# A nanobody against a DUF3630 family protein

The target is a DUF3630 family protein from a Chitinophagaceae bacterium, possibly a single domain of it: MSVTLRTNLGSTEAVLSDDGTLNLFYQIADIVSRDLKVRFLQKEDDVDSVNWIFRYKGQNFTLHYSIYNGISILPAASKDAERNNKVLTEMAIVVGSRLDNGTAVRKRA

The starting binder is a nanobody, numbered sequentially along its chain: QVQLQESGGGLVQAGGSLRLSCAASGSISDSNLMGWYRQAPGKQREFVAISVKNVVIFAGSVKGRFTISRDNAKNTVYLQMNSLEPEDTAVYYCNVETDDNDYWGQGTQVTVSA

Here is the predicted structure of the unmutated complex.
Amino acid sequence: MSVTLRTNLGSTEAVLSDDGTLNLFYQIADIVSRDLKVRFLQKEDDVDSVNWIFRYKGQNFTLHYSIYNGISILPAASKDAERNNKVLTEMAIVVGSRLDNGTAVRKRA
Amino acid sequence: QVQLQESGGGLVQAGGSLRLSCAASGSISDSNLMGWYRQAPGKQREFVAISVKNVVIFAGSVKGRFTISRDNAKNTVYLQMNSLEPEDTAVYYCNVETDDNDYWGQGTQVTVSA
């Protein structure tokens, strides 16, 4: 699985899919909940986007989906970019390992 | 103890390619992170790419131009850098993260001329 860490003006996000679907978003949300051992604190579902907020390692993050941007994880508030990059990298590895790039086991459906 | 040795840096014209190698000595498993960071003069060190198991992660600025590969039998990670731009000029550092420690190479200079 290939993930992109995108930094714009000191704010970083982990792009998990450029053109993901709402069903893929729910799969990733399930992975985040189970494998990062977090609960979603707020779920904000709008016409064009879905934003689910969770806390991980003392920081708030949003799992984001939109029909324009795909699926990403981003910090809820600006803080130390280096720390955010490290935590985002950890989360991206967990999600990517569970989704497995193109393996028959993961993508049989 | 892990020691890292980078190689493959140098001077190249814009649009060119370079391949960096990082050989690790010591005990490294395929579940350990191996990757690349870079630091340009007067700037903070920035993430470039990581390889671990079946996952690769890229900085947005290098997506589509750089690829990362790993030879676990040789404890070596490679960074293939294509379509190089002057803004890619930096010292490139190999990084290995194990359960206990982070290890860093001494760096290899990459210079991209216009």

The site combines the target's N-terminal strand, M1 to L5, with a helical face running from K86 to N101. Binder N54, V56 and F58 in CDR2, with framework G60, pair with the strand through backbone hydrogen bonds, while binder V52 and V55 rest on the helix. Each round mutates the best design so far, called the parent. All structures and effects come from computation, not experiment.

## Round 1: L33I, N54M, F58L

Binder L33 grazes target I93, N54 hydrogen-bonds to target D100 and the M1 backbone, and F58 pairs with target V3 and L5. In the prediction, these mutations appear to have no effect on binding, and the parent stays.

I33 packs against I93, and M54 trades the D100 hydrogen bond for packing, so gains and losses may cancel. L58 keeps the backbone pairing.

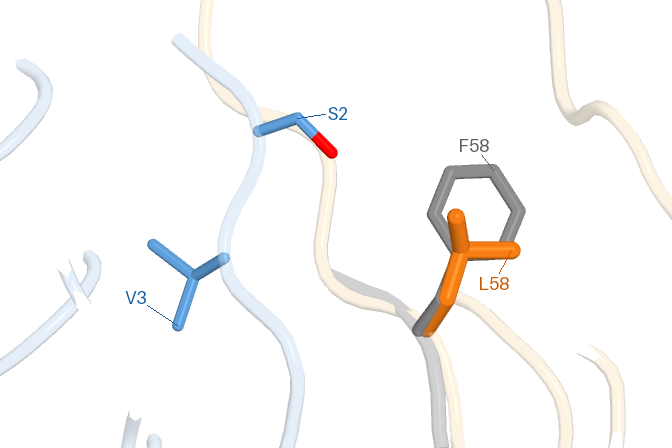
F58L beside target S2 and V3, with the old side chain gray, the new one orange and target residues blue. The close-ups each come from a single predicted structure, whose polar contacts are dashed; the description keeps to bonds found in a majority of the models.

## Round 2: V56Q, I57V

Binder V56 pairs with target M1 and V3 and touches S2, while I57 lies against target V3 and L5. The pair is predicted to be binding-neutral and is not kept.

Q56 loses the S2 contact but retains the backbone bonds, and V57 still reaches both strand residues.

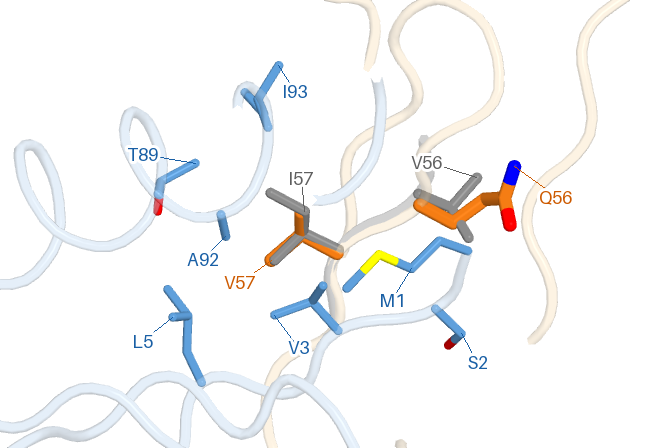
I57V and V56Q near target M1, S2, V3, L5 and I93.

## Round 3: N54L, F58S

Binder N54 bonds to target M1 and D100, and F58 to target V3 and L5. Placed in the parent, these mutations shift predicted binding unfavorably and are dropped.

No reliable pose emerges. Leucine cannot hydrogen-bond through its side chain, but neither could the tolerated M54, which casts suspicion on the small serine.

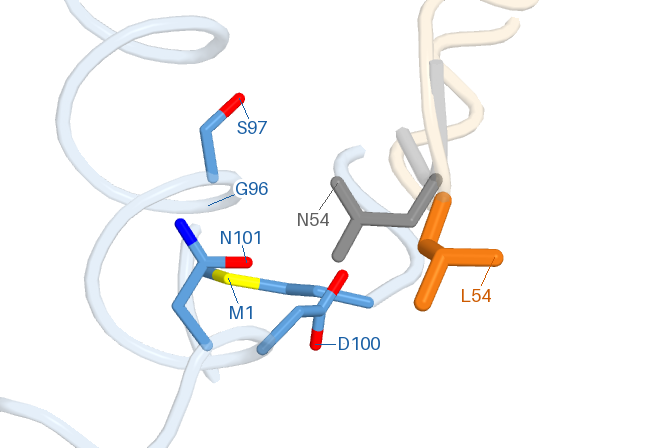
N54L near target M1, S97 and D100.

## Round 4: N54T, F58H

The same binder residues change, N54 at target M1 and D100, and F58 along the target strand. The variant is predicted to be affinity-enhancing and becomes the parent.

T54 keeps both hydrogen bonds and also packs against D100, while H58 preserves the pairing. Threonine's hydroxyl and methyl may together suit this spot, though neither mutation is tested alone.

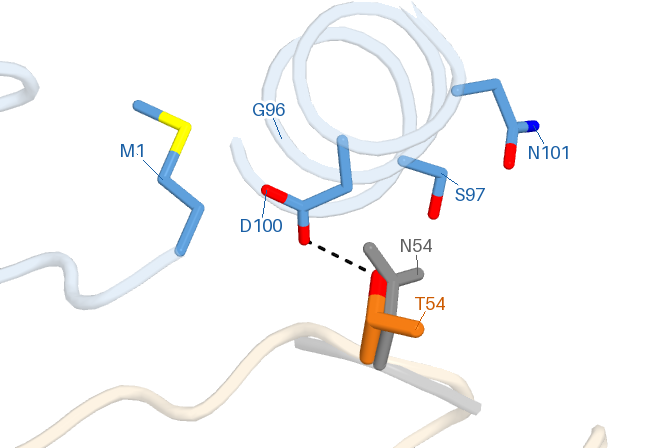
N54T near target M1, S97 and D100.

## Round 5: V52F, V56I, A59Y

Binder V52 packs against target I93, V56 lies along target M1 to V3, and A59 brushes target T4 and L5. All told, the variant is expected to bind more weakly and is set aside.

F52 still meets I93, which binder I57 now touches too. I56 loses S2, and Y59 only skims target L5 and T7. Crowding is possible, but the contacts identify no culprit.

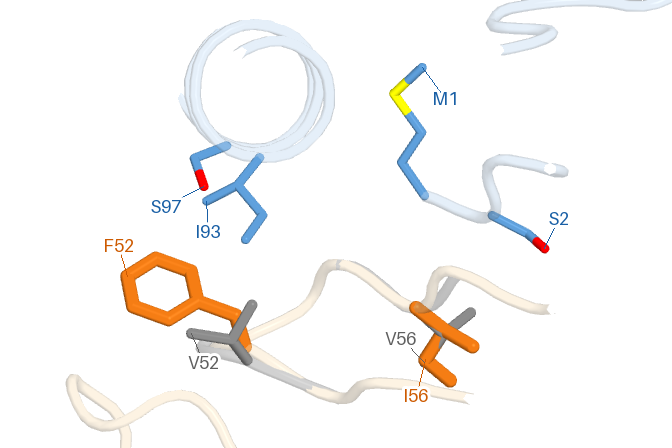
V56I and V52F near target M1, S2, I93 and S97.

## Round 6: V55S, I57V

Binder V55 covers target I93, G96 and S97, and I57 touches target V3, L5 and T89. The modelled pair appears to impair binding severely, so the parent stands.

The binder has no dependable placement. Both mutations remove nonpolar surface, and since V57 was tolerated in round 2, serine is the likelier cause.

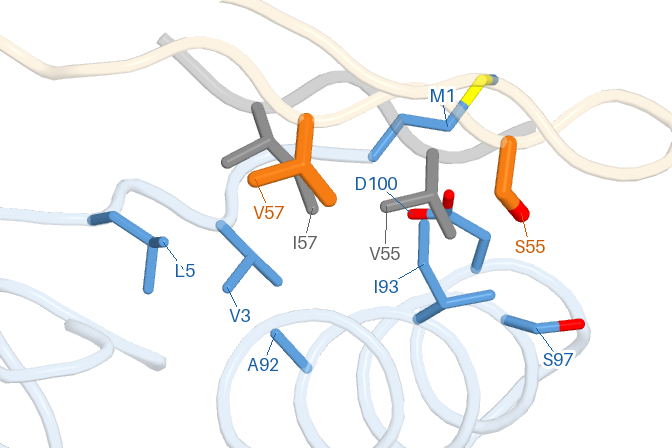
I57V and V55S near target V3, L5, I93 and S97.

## Round 7: K53G, I57V, D100N

Binder K53 grazes target S97, I57 spans the target's strand and helix, and the binder's own D100, in CDR3, has no lasting contact. The combination is a large predicted loss for binding and is discarded.

The pose is uncertain. Glycine may loosen CDR2, but the three effects cannot be separated.

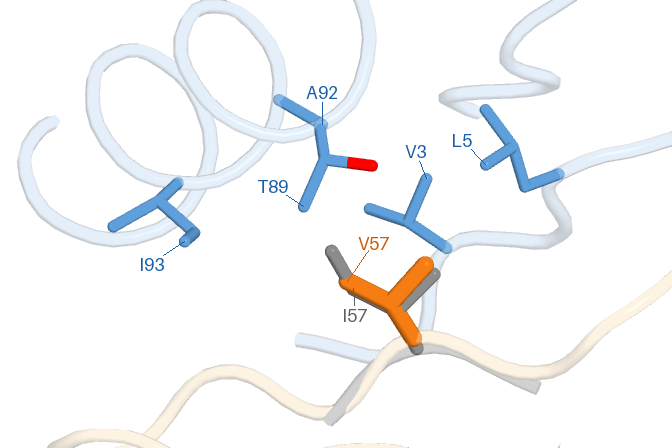
I57V among target V3, L5, T89 and I93.

## Round 8: S31F, L33K, V56Q

Binder S31 and L33 make no steady target contact in this parent, and V56 pairs with target M1 and V3 and touches S2. Together, the mutations shift computed binding favorably, and all are carried forward.

K33 packs against target I93, presumably through its hydrocarbon stem. F31 stays off the target, and Q56 keeps only the backbone bonds. The new packing is a plausible but unisolated source of the gain.

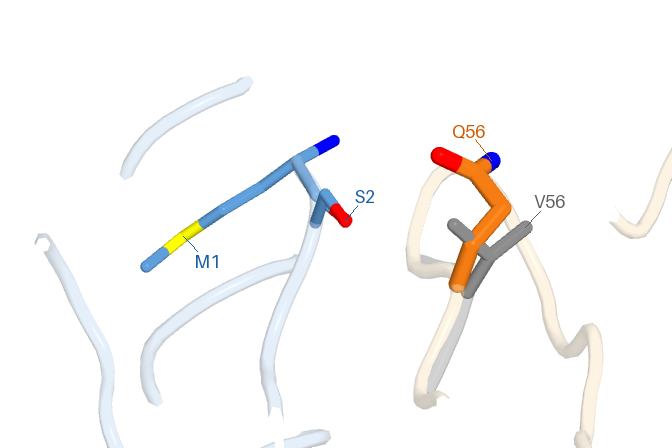
V56Q beside target M1 and S2.

## Round 9: K33M

Binder K33 rests on target I93. Variant K33M is predicted to be affinity-lowering, and lysine stays.

M33 also touches I93, but binder V55 loses its contact there. Greater hydrophobicity alone evidently does not help, and lysine may fit better beside its neighbors.

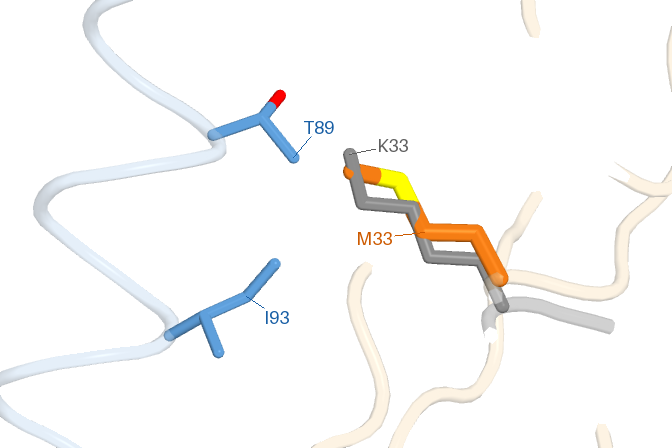
K33M near target T89 and I93.

## Round 10: V52A

Binder V52 also packs against target I93. Overall, the V52A variant is expected to bind more strongly and becomes the parent.

A52 still reaches I93. Binder I57 exchanges target L5 for I93, K53 packs against target S97, and K63 hydrogen-bonds to target T4. A smaller residue probably lets the loop settle onto the helix, consistent with the decline of the F52 variant.

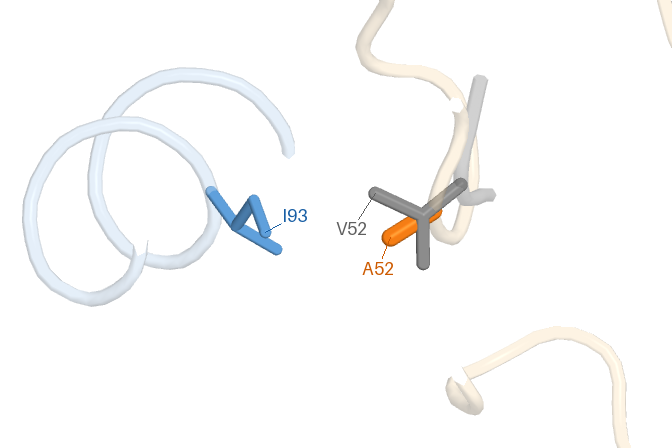
V52A beside target I93.

## Round 11: H58S, A59D

Binder H58 pairs with target V3 and L5, and A59 lightly touches target T4 and L5. In the model, these mutations appear to impair binding greatly, and neither is kept.

The pose shifts and both positions disengage. Binder I57 loses target I93, K63 its bond to target T4, and E97 a salt bridge to target K86. Both S58 variants fare poorly, hinting that a larger side chain supports the pairing, although aspartate may contribute here.

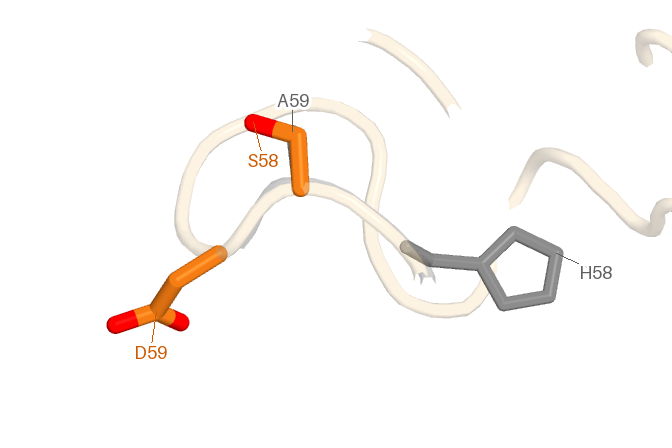
H58S and A59D in superimposed designs, with no target residue near enough to draw.

## Round 12: S29F, K53L

Binder S29 has no persistent target contact, and K53 lies against target S97. The pair is a predicted gain for binding and enters the parent.

F29 remains off the target, and L53 keeps the S97 contact. Leucine may cover the helix without the cost of partly burying a charge, but the contacts do not explain the gain.

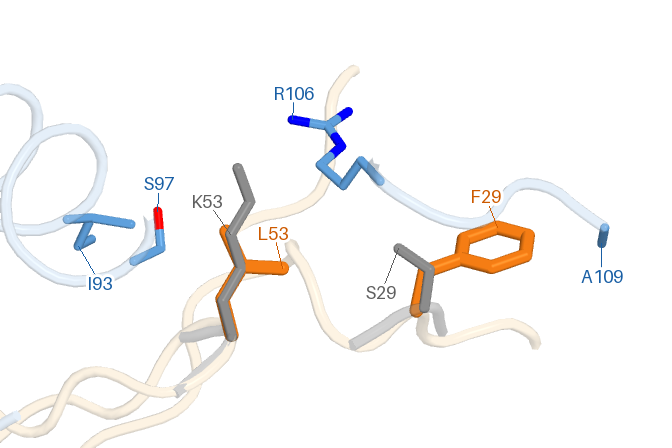
K53L and S29F with target I93, S97, R106 and A109.

## Round 13: K33M, Q56W

Binder K33 touches target I93, and Q56 pairs with target M1 and V3. Introduced into the parent, the mutations shift predicted binding unfavorably and are left behind.

M33 touches T89 as well as I93, and W56 adds packing on M1 and S2. More contact brings no net benefit, perhaps because K33M carries the penalty seen in round 9.

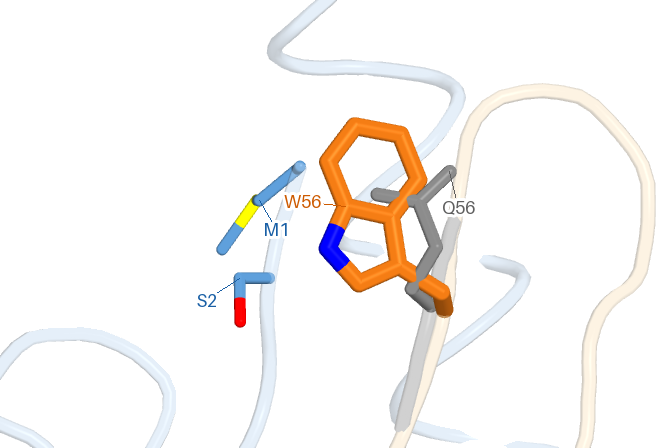
Q56W beside target M1 and S2.

## Round 14: I57Q

Binder I57 sits among target V3, T89 and I93. Variant I57Q is computed to be strongly affinity-lowering, so isoleucine remains.

No convincing pose is found. A polar amide probably suits this largely nonpolar groove between strand and helix poorly.

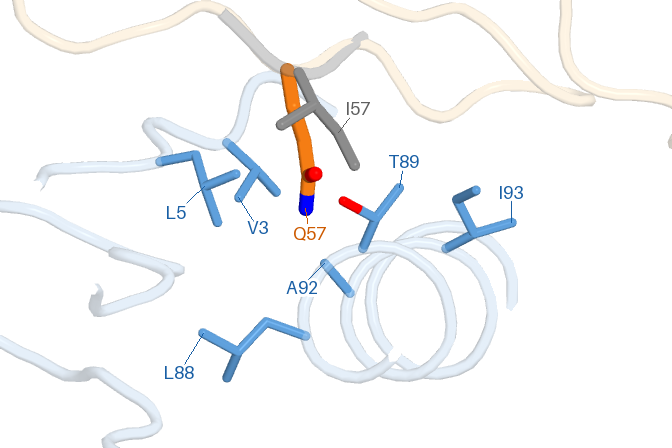
I57Q overlaid on the parent's pose, near target V3, L5, T89 and I93.

## Round 15: Q56M, I57V

Binder Q56 pairs with the target strand, and I57 bridges target V3 to T89 and I93. Taken together, the variant is expected to bind far more weakly and is dropped.

M56 keeps the backbone bonds, but V57 touches only V3 and L5, losing the helix. Valine may have sufficed in round 2 because I57 then packed only on the strand. A contribution from M56 remains possible.

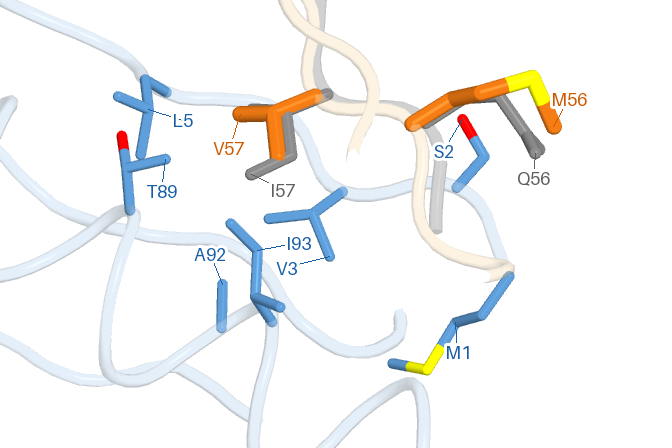
I57V and Q56M near target M1, V3, L5, T89 and I93.

## Round 16: F31G, T54N, V55Y

Binder F31 is off the interface, T54 bonds to target M1 and D100, and V55 covers target I93, G96 and S97. As modelled, these mutations appear to impair binding sharply, and the parent is retained.

The pose cannot be trusted. Tyrosine may be too large against the helix, though the reversal of N54T and the glycine could also matter.

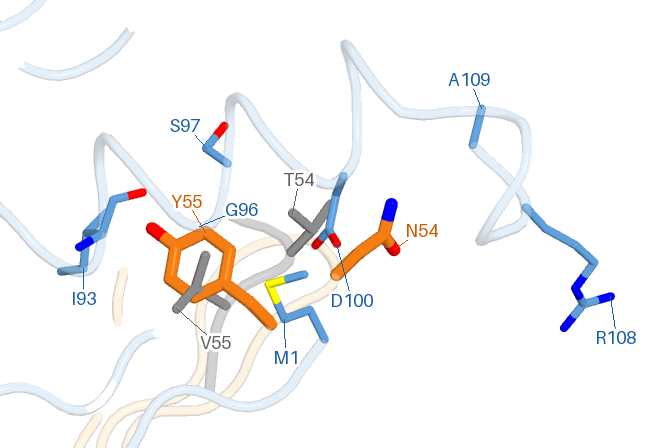
V55Y and T54N near target M1, I93, G96, S97 and D100.

## Round 17: T54I

Binder T54 bonds to the target M1 backbone and both packs against and hydrogen-bonds to target D100. T54I is a large predicted loss for binding and is not adopted.

I54 keeps the M1 bond and packs against S97 and D100, but the D100 hydrogen bond disappears and binder L53 loses S97. Both the missing hydroxyl and the branched bulk may matter, since flexible M54 was tolerated alongside other mutations in round 1.

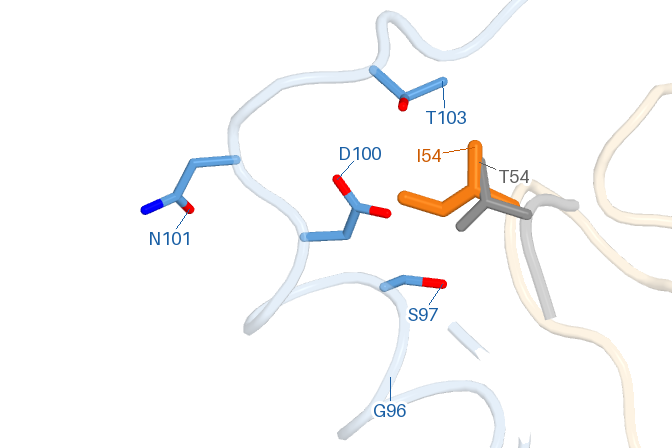
T54I near target G96, S97, D100 and N101.

## Round 18: K33T, V55W

Binder K33 and V55 both touch target I93, and V55 extends to G96 and S97. In the parent, this pair shifts computed binding very unfavorably and is discarded.

No pose is well supported. Threonine may fall short of I93, and tryptophan may crowd the helix.

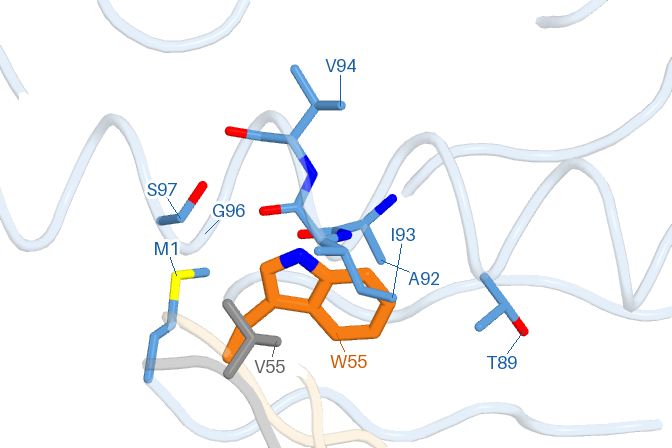
V55W overlaid on the parent's pose, near target I93, G96 and S97.

## What the predictions favor

The best design comes from round 12 and carries S29F, S31F, L33K, V52A, K53L, N54T, V56Q and F58H: QVQLQESGGGLVQAGGSLRLSCAASGSIFDFNKMGWYRQAPGKQREFVAISALTVQIHAGSVKGRFTISRDNAKNTVYLQMNSLEPEDTAVYYCNVETDDNDYWGQGTQVTVSA

It is predicted to bind far better than the start, with a confidently modelled interface.

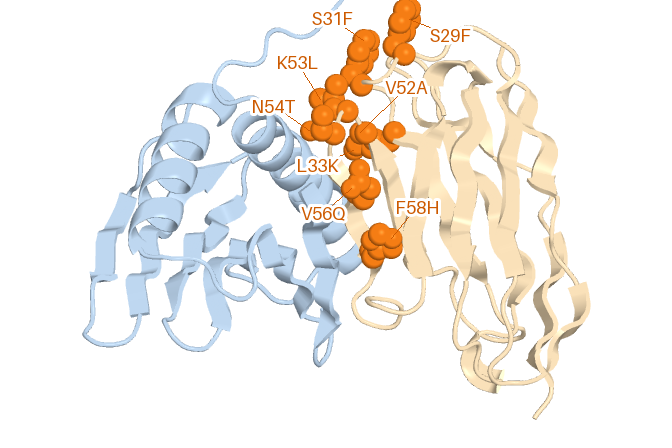
The final complex, with the target pale blue, the binder pale orange and mutated side chains as orange spheres.

Along the target strand, the predictions favor backbone pairing of binder positions 54, 56, 58 and 60 with M1, V3 and L5. Glutamine serves at 56 and histidine at 58. In the binder framework, F47 packs on target L5, and K63 touches target T4 and forms a salt bridge with target D18.

Against the helix, they favor closely fitted side chains. Binder I57 bridges target V3, T89 and I93, while K33, a small A52 and V55 gather around I93. Binder I50 meets target T89, L53 meets S97, and T54 supplies a compact hydrogen-bond donor for target D100. Binder F29 and F31 have no demonstrated role.

The clearest mutations to avoid, each tested alone, are I57Q, T54I and K33M. Shortening I57 once it reaches the helix, placing serine at 58, and replacing V55 with serine or a large aromatic also look unfavorable, though that evidence comes only from combinations.